User: A lone tryptophan lies on a strand at the binding site of this target, an EVE domain-containing protein from the Terrabacteria group. Residues are numbered sequentially along each chain, without an antibody scheme.

Target: MAYWLMKTEPNEYSYDNLVNEGITVWDGISNALALKYLRTMKIGDTALIYHTGKERKIVGTAEIVSLPYPNPTLDDPKLLVIQVKVGNRICNPIHLKQIKQDEYFAGFDLVKLPRLSIVPVSVPYWQRLQEMANG

Starting nanobody: QVQLQESGGGLVQAGGSLRLSCAASGRTFGINAMGWFRQAPGTEREFVAAIALIFGSAYYADSVKGRFTISIDKAKNTVYLQMNSLKPEDTAVYYCAAKVGGISGPSYNYWGQGTQVTVSS

This is the structural model for those sequences.
């Protein structure tokens, strides 16, 4: 099982939208590094859903429920998408500010690569984030 | 340019079963997910179940989990909702919906006209 962080602009698609829809397709990824990570995702992987813009916070989880596949609405087979199923809302969202202030995350790509929309989350970072969410 | 036609609604006694069908026609390439929603008089439309078309993953509202099953016949572009152990609270107009876009597009893009399900006690 691998862990991911996936970014969305909440005014365009929020975690509440995912709750109301149950399952969606994560599309609109064109950055080469993000697509490289997407190609390695497996069914059952866990994603942290991150709200960009003014919010800049981790708000909930989702589950990867498909292999990556070409977006059927486009003619470019390199532009991949993946299906996600709603997971659990995080009652106390984790703000980017908290992550940046924590020296533990100095090497975390959420901090180092702010434009990357698919971010791998190592097991140690996952565990630290869970500790932050609980208290 | 997707047309959705629901069928299979009707009157049923509590504890009974119904199977709803939703046939999609027109430009069906690119539909990513199909779902069922319902609306009782004086309430907002609520999510019931959804299925992702390519890999067949399904998700259910808590209120119907274990009683309803969503499935798809991709060759016929038809989605089914098997409704078992029906309760009077399940009484509503049931709408089929289809989603073409993902997070970069609108929510469910296409809707059927609805089919009435009435569960009597």

Model: Every structure and outcome here is a computational prediction, not an assay result. Mutated residues belong to the nanobody, and the partners they touch belong to the target.

User: A50 in CDR2 grazes target E21 and I23. Would binding suffer with A50V?

Model: No, predicted binding improves greatly, making this candidate the incumbent. Valine packs against G22 and I23, probably filling space that alanine leaves empty.

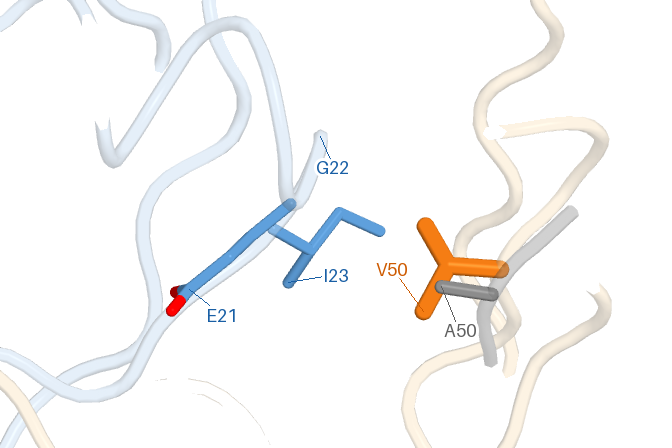
A50V near target E21, G22 and I23, with the old side chain gray, the new one orange and target residues blue. The close-ups each come from a single predicted structure, whose polar contacts are dashed; only those that persist from model to model count as bonds in the text.

User: V50 now sits on G22 and I23, and I54 on Y69. What do V50A and I54L do to affinity?

Model: They sharply reduce predicted affinity. Leucine still reaches Y69, so the lost valine packing is the likelier cause.

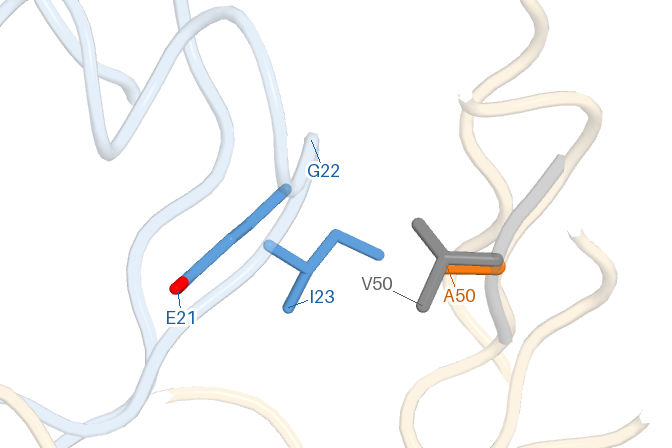
V50A beside target E21, G22 and I23.

User: In CDR2, S57 touches V65, while A58 brushes I23 and K85. Is the S57G, A58G candidate a poorer binder than the incumbent?

Model: Yes, it is predicted to be poorer. The V65 contact disappears, and two glycines may loosen the backbone.

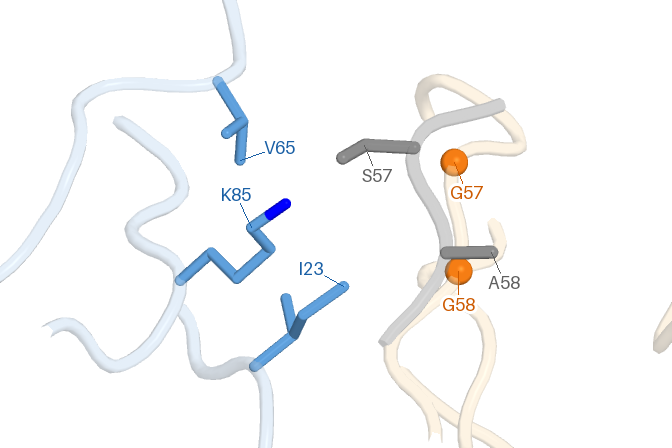
S57G and A58G with target I23, V65 and K85.

User: In CDR3, G102's backbone hydrogen-bonds to D27, and S107 to E21. Do G102H and S107H, together with A58V, strengthen the hold?

Model: No, predicted binding gets much weaker. No reliable pose emerges, so crowding by the larger side chains is only a guess.

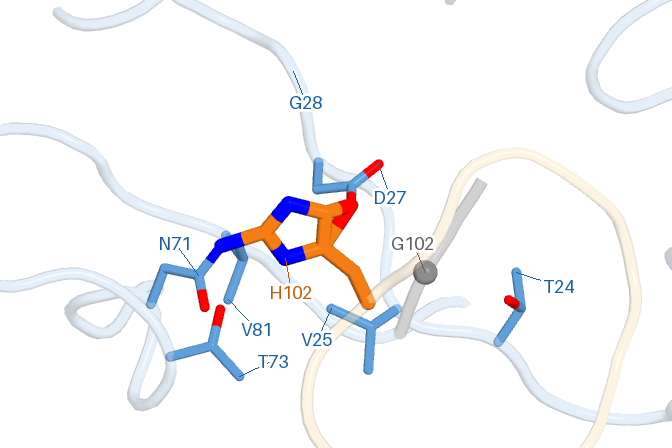
G102H near target T24, V25 and D27.

User: G30 in CDR1 skims P72, and S57 rests on V65. Would G30T with S57D make the binder better?

Model: Probably not; it looks worse. Aspartate gains a salt bridge to K85, and threonine only grazes P72 and T73. These contacts don't explain the decline.

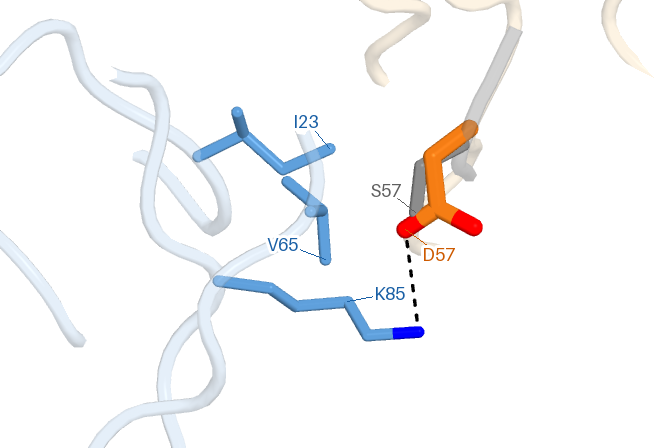
S57D with target I23, V65 and K85.

User: N32 in CDR1 touches V25 and bonds to Q83 through its backbone; S107 bonds to E21. Would binding suffer with N32Y and S107G?

Model: No, predicted binding improves, and both mutations carry forward. Tyrosine covers T24, V25 and Q83 and hydrogen-bonds to V25's backbone, while glycine's backbone bonds to E21. The broader packing may help, though either mutation could be responsible.

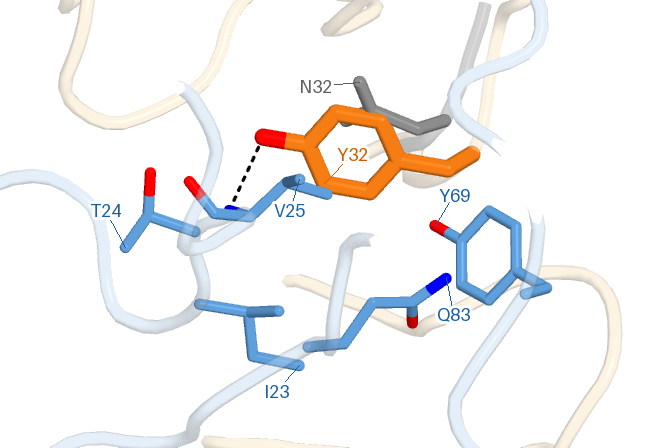
N32Y with target T24, V25 and Q83.

User: A52 in CDR2 hardly reaches I23 and Q83, while K99 in CDR3 touches T24 and forms a salt bridge with E21. What do A52I and K99L do?

Model: They cut predicted affinity sharply. Isoleucine meets Q83, but the pose shifts and nanobody Y32 leaves T24 and Q83. Leucine cannot pair with E21's charge, which plausibly contributes.

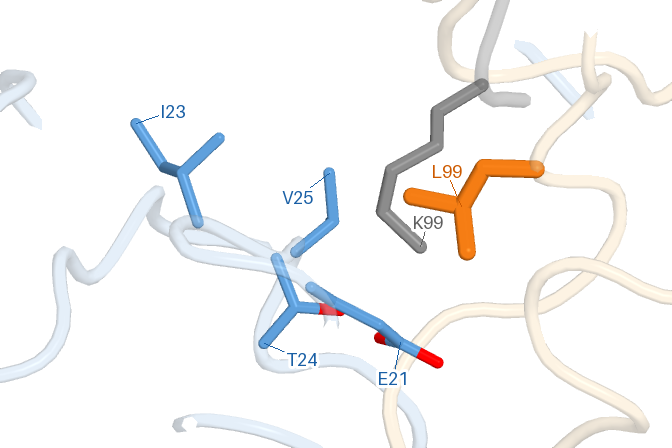
K99L near target E21, T24 and V25.

User: In CDR3, I103 packs on Y13 and W26, the site's tryptophan, with backbone bonds to V25 and D27. G105 has no steady partner. Is the I103K, G105A candidate a poorer binder?

Model: No, it is predicted to be better and becomes the incumbent. Lysine keeps the aromatic packing, presumably through its hydrocarbon stem, and adds contacts with T24 and D27. Alanine finds no steady partner but might stiffen the loop.

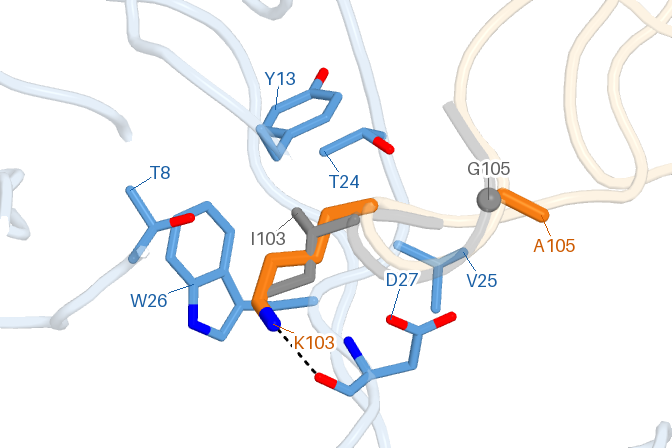
I103K and G105A with target Y13, W26 and D27.

User: K103 now lies on those aromatics, and G107 bonds to E21. Do K103F and G107R strengthen the hold?

Model: No, predicted binding weakens greatly, with no trustworthy pose. Either bulky replacement might fit badly.

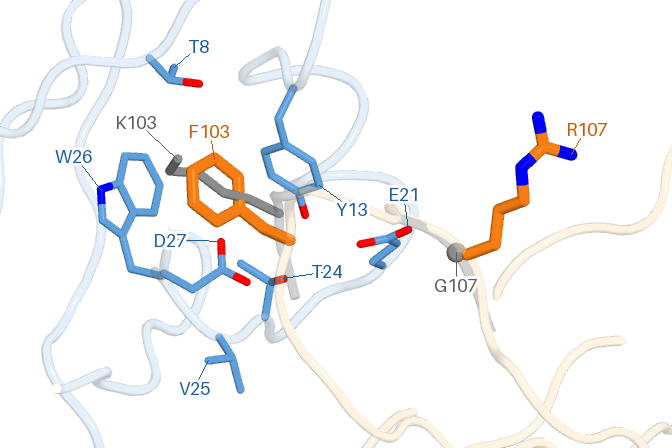
K103F and G107R near target Y13, E21 and W26.

User: Y32 covers T24, V25 and Q83; Y59 in CDR2 covers G22, K85 and V86. Would Y32W with Y59R make the binder better?

Model: Probably not; it looks far worse. Both keep their packing and add I23, though the bond to V25 goes. Contacts explain little here, but arginine near K85 may bring repulsion.

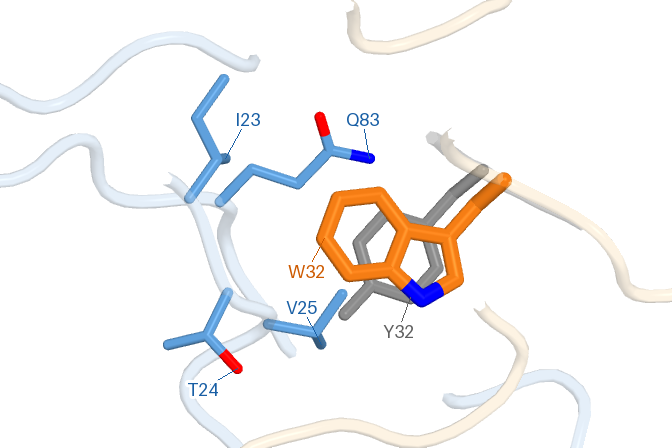
Y32W with target I23, T24, V25 and Q83.

User: V50 packs on G22 and I23, K99 pairs with E21, and G102 lightly touches T24, V25 and D27. Would binding suffer with V50N, K99T and G102S?

Model: Yes, predicted binding suffers badly. Asparagine bonds to E21's backbone and serine to D27, but the I23 packing and salt bridge vanish. The new hydrogen bonds apparently cannot compensate.

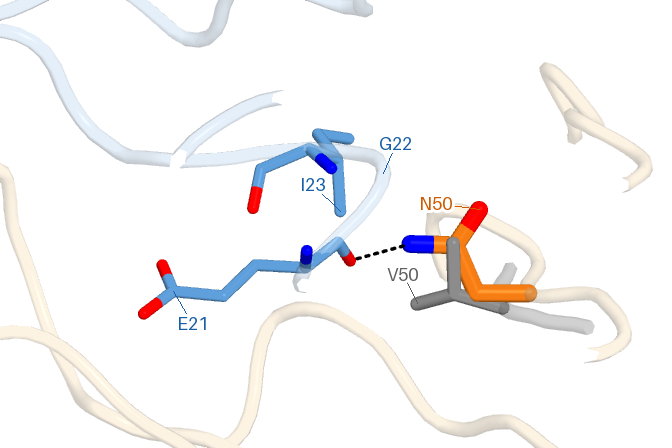
V50N beside target E21, G22 and I23.

User: Y108 in CDR3 packs on E21 and bonds to its backbone. What does Y108G do alongside G102P, at that lightly touching glycine?

Model: The pair lowers predicted affinity steeply, leaving the pose uncertain. Proline may distort the loop, while glycine removes the ring that covers E21.

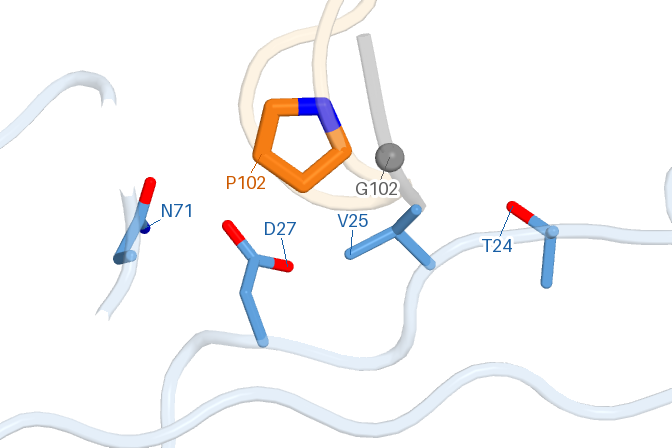
G102P near target T24, V25 and D27.

User: Y32 and K103 both contact the target strand around V25. Is the Y32V, K103D candidate a poorer binder?

Model: Yes, far poorer in the prediction. The pose moves, valine touches V25 and P72, and aspartate keeps only a backbone bond to D27. A short acid probably suits neither the aromatics nor D27's charge.

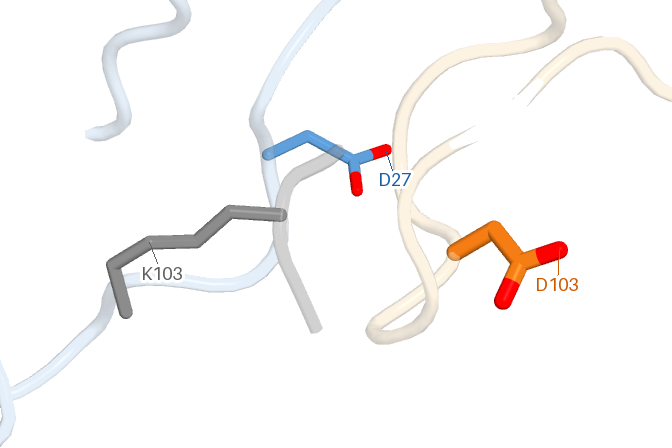
K103D near target D27, with the old binder laid onto the new pose.

User: With S57 on V65 and Y108 on E21, do S57D and Y108K strengthen the hold?

Model: No, predicted binding is much weaker. Aspartate again pairs with K85 but also approaches the like-charged E63, and lysine finds no stable contact. Both repulsion and lost ring packing may matter.

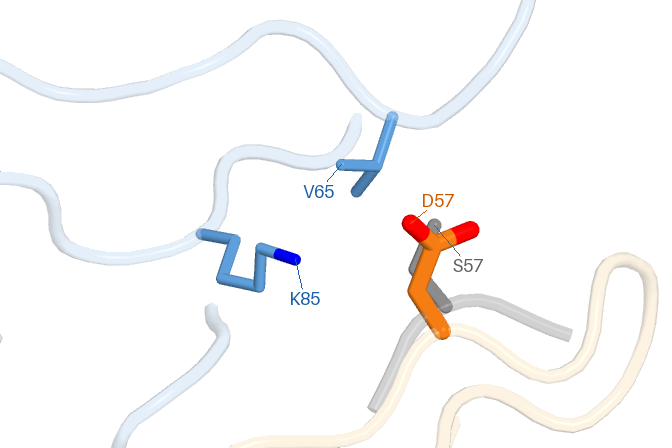
S57D with target V65 and K85.

User: Y32 packs on the target and bonds to V25's backbone. Would Y32F make the binder better?

Model: Probably not; it looks unchanged, so tyrosine stays. Phenylalanine keeps the T24, V25 and Q83 packing without the hydrogen bond, suggesting the hydroxyl is dispensable.

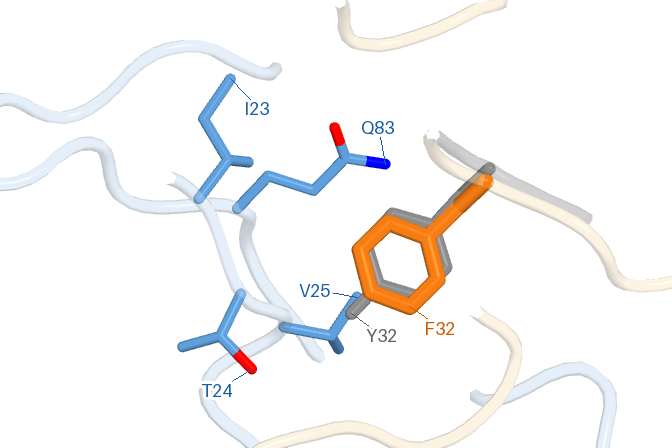
Y32F with target T24, V25 and Q83.

User: A58 grazes K85, K103 lies on Y13 and W26, and S104 in CDR3 bonds to D27. Would binding suffer with A58Y, K103I and S104T?

Model: No, predicted binding improves, and all three enter the incumbent. Y58's backbone bonds to K85, isoleucine keeps the aromatic packing, and threonine packs against D27 while preserving serine's bonds. The credit can't be divided, but lysine's charge appears unnecessary.

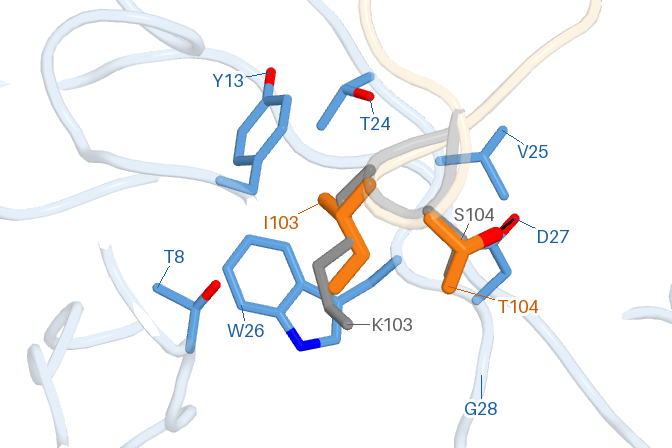
K103I and S104T with target Y13, W26 and D27.

User: Y32 spans T24, V25 and Q83, S57 meets V65, and Y108 holds E21. What do Y32I, S57G and Y108F do?

Model: They reduce predicted affinity. Isoleucine packs only on V25, glycine leaves V65, and phenylalanine stays on E21 without the hydrogen bond. Any of these losses could contribute.

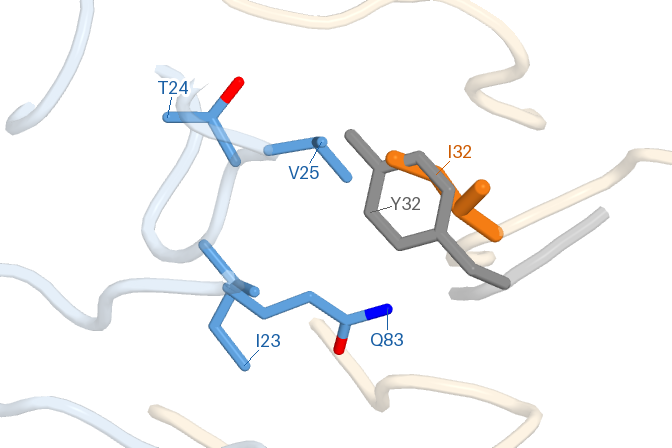
Y32I near target T24, V25 and Q83.

User: Y59 rests on G22, K85 and V86. Is the Y59V candidate a poorer binder?

Model: No, it is predicted to be equivalent, so the incumbent stands. Valine keeps those partners and adds I23, although nanobody Y58 loses its K85 bond. A ring seems optional here.

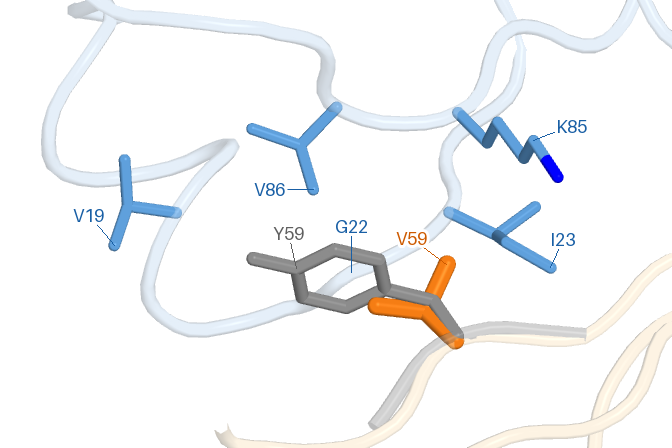
Y59V with target G22, I23, K85 and V86.

User: Which design comes out best, and what does this target want?

Model: The best carries N32Y, A50V, A58Y, S104T, G105A and S107G, with I103 restored, and is predicted to bind far better than the start.

Final nanobody: QVQLQESGGGLVQAGGSLRLSCAASGRTFGIYAMGWFRQAPGTEREFVAVIALIFGSYYYADSVKGRFTISIDKAKNTVYLQMNSLKPEDTAVYYCAAKVGGITAPGYNYWGQGTQVTVSS

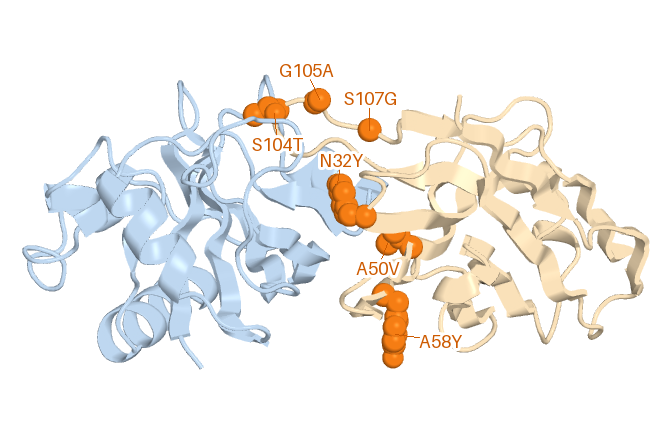
The whole final complex, with the target pale blue, the binder pale orange and side chains that differ from the start as orange spheres.

The predictions favor close packing along the target's E21 to D27 stretch. The clearest gain is valine at nanobody position 50, against G22 and I23. Position 32 suits tyrosine or phenylalanine over T24, V25 and Q83. Position 103 suits isoleucine or lysine against Y13 and W26, with its backbone bonded to V25.

Around target E21, the favored designs keep nanobody K99's salt bridge, Y108's ring and a small residue at 107. Threonine or serine at 104 bonds to target D27, and position 59 accepts tyrosine or valine.

The predictions disfavor candidates that shrink position 50, remove the charge at 99, replace G102, enlarge 107, or put aspartate at 57 or 103. Most of those mutations appear only in combinations, so their individual costs remain uncertain.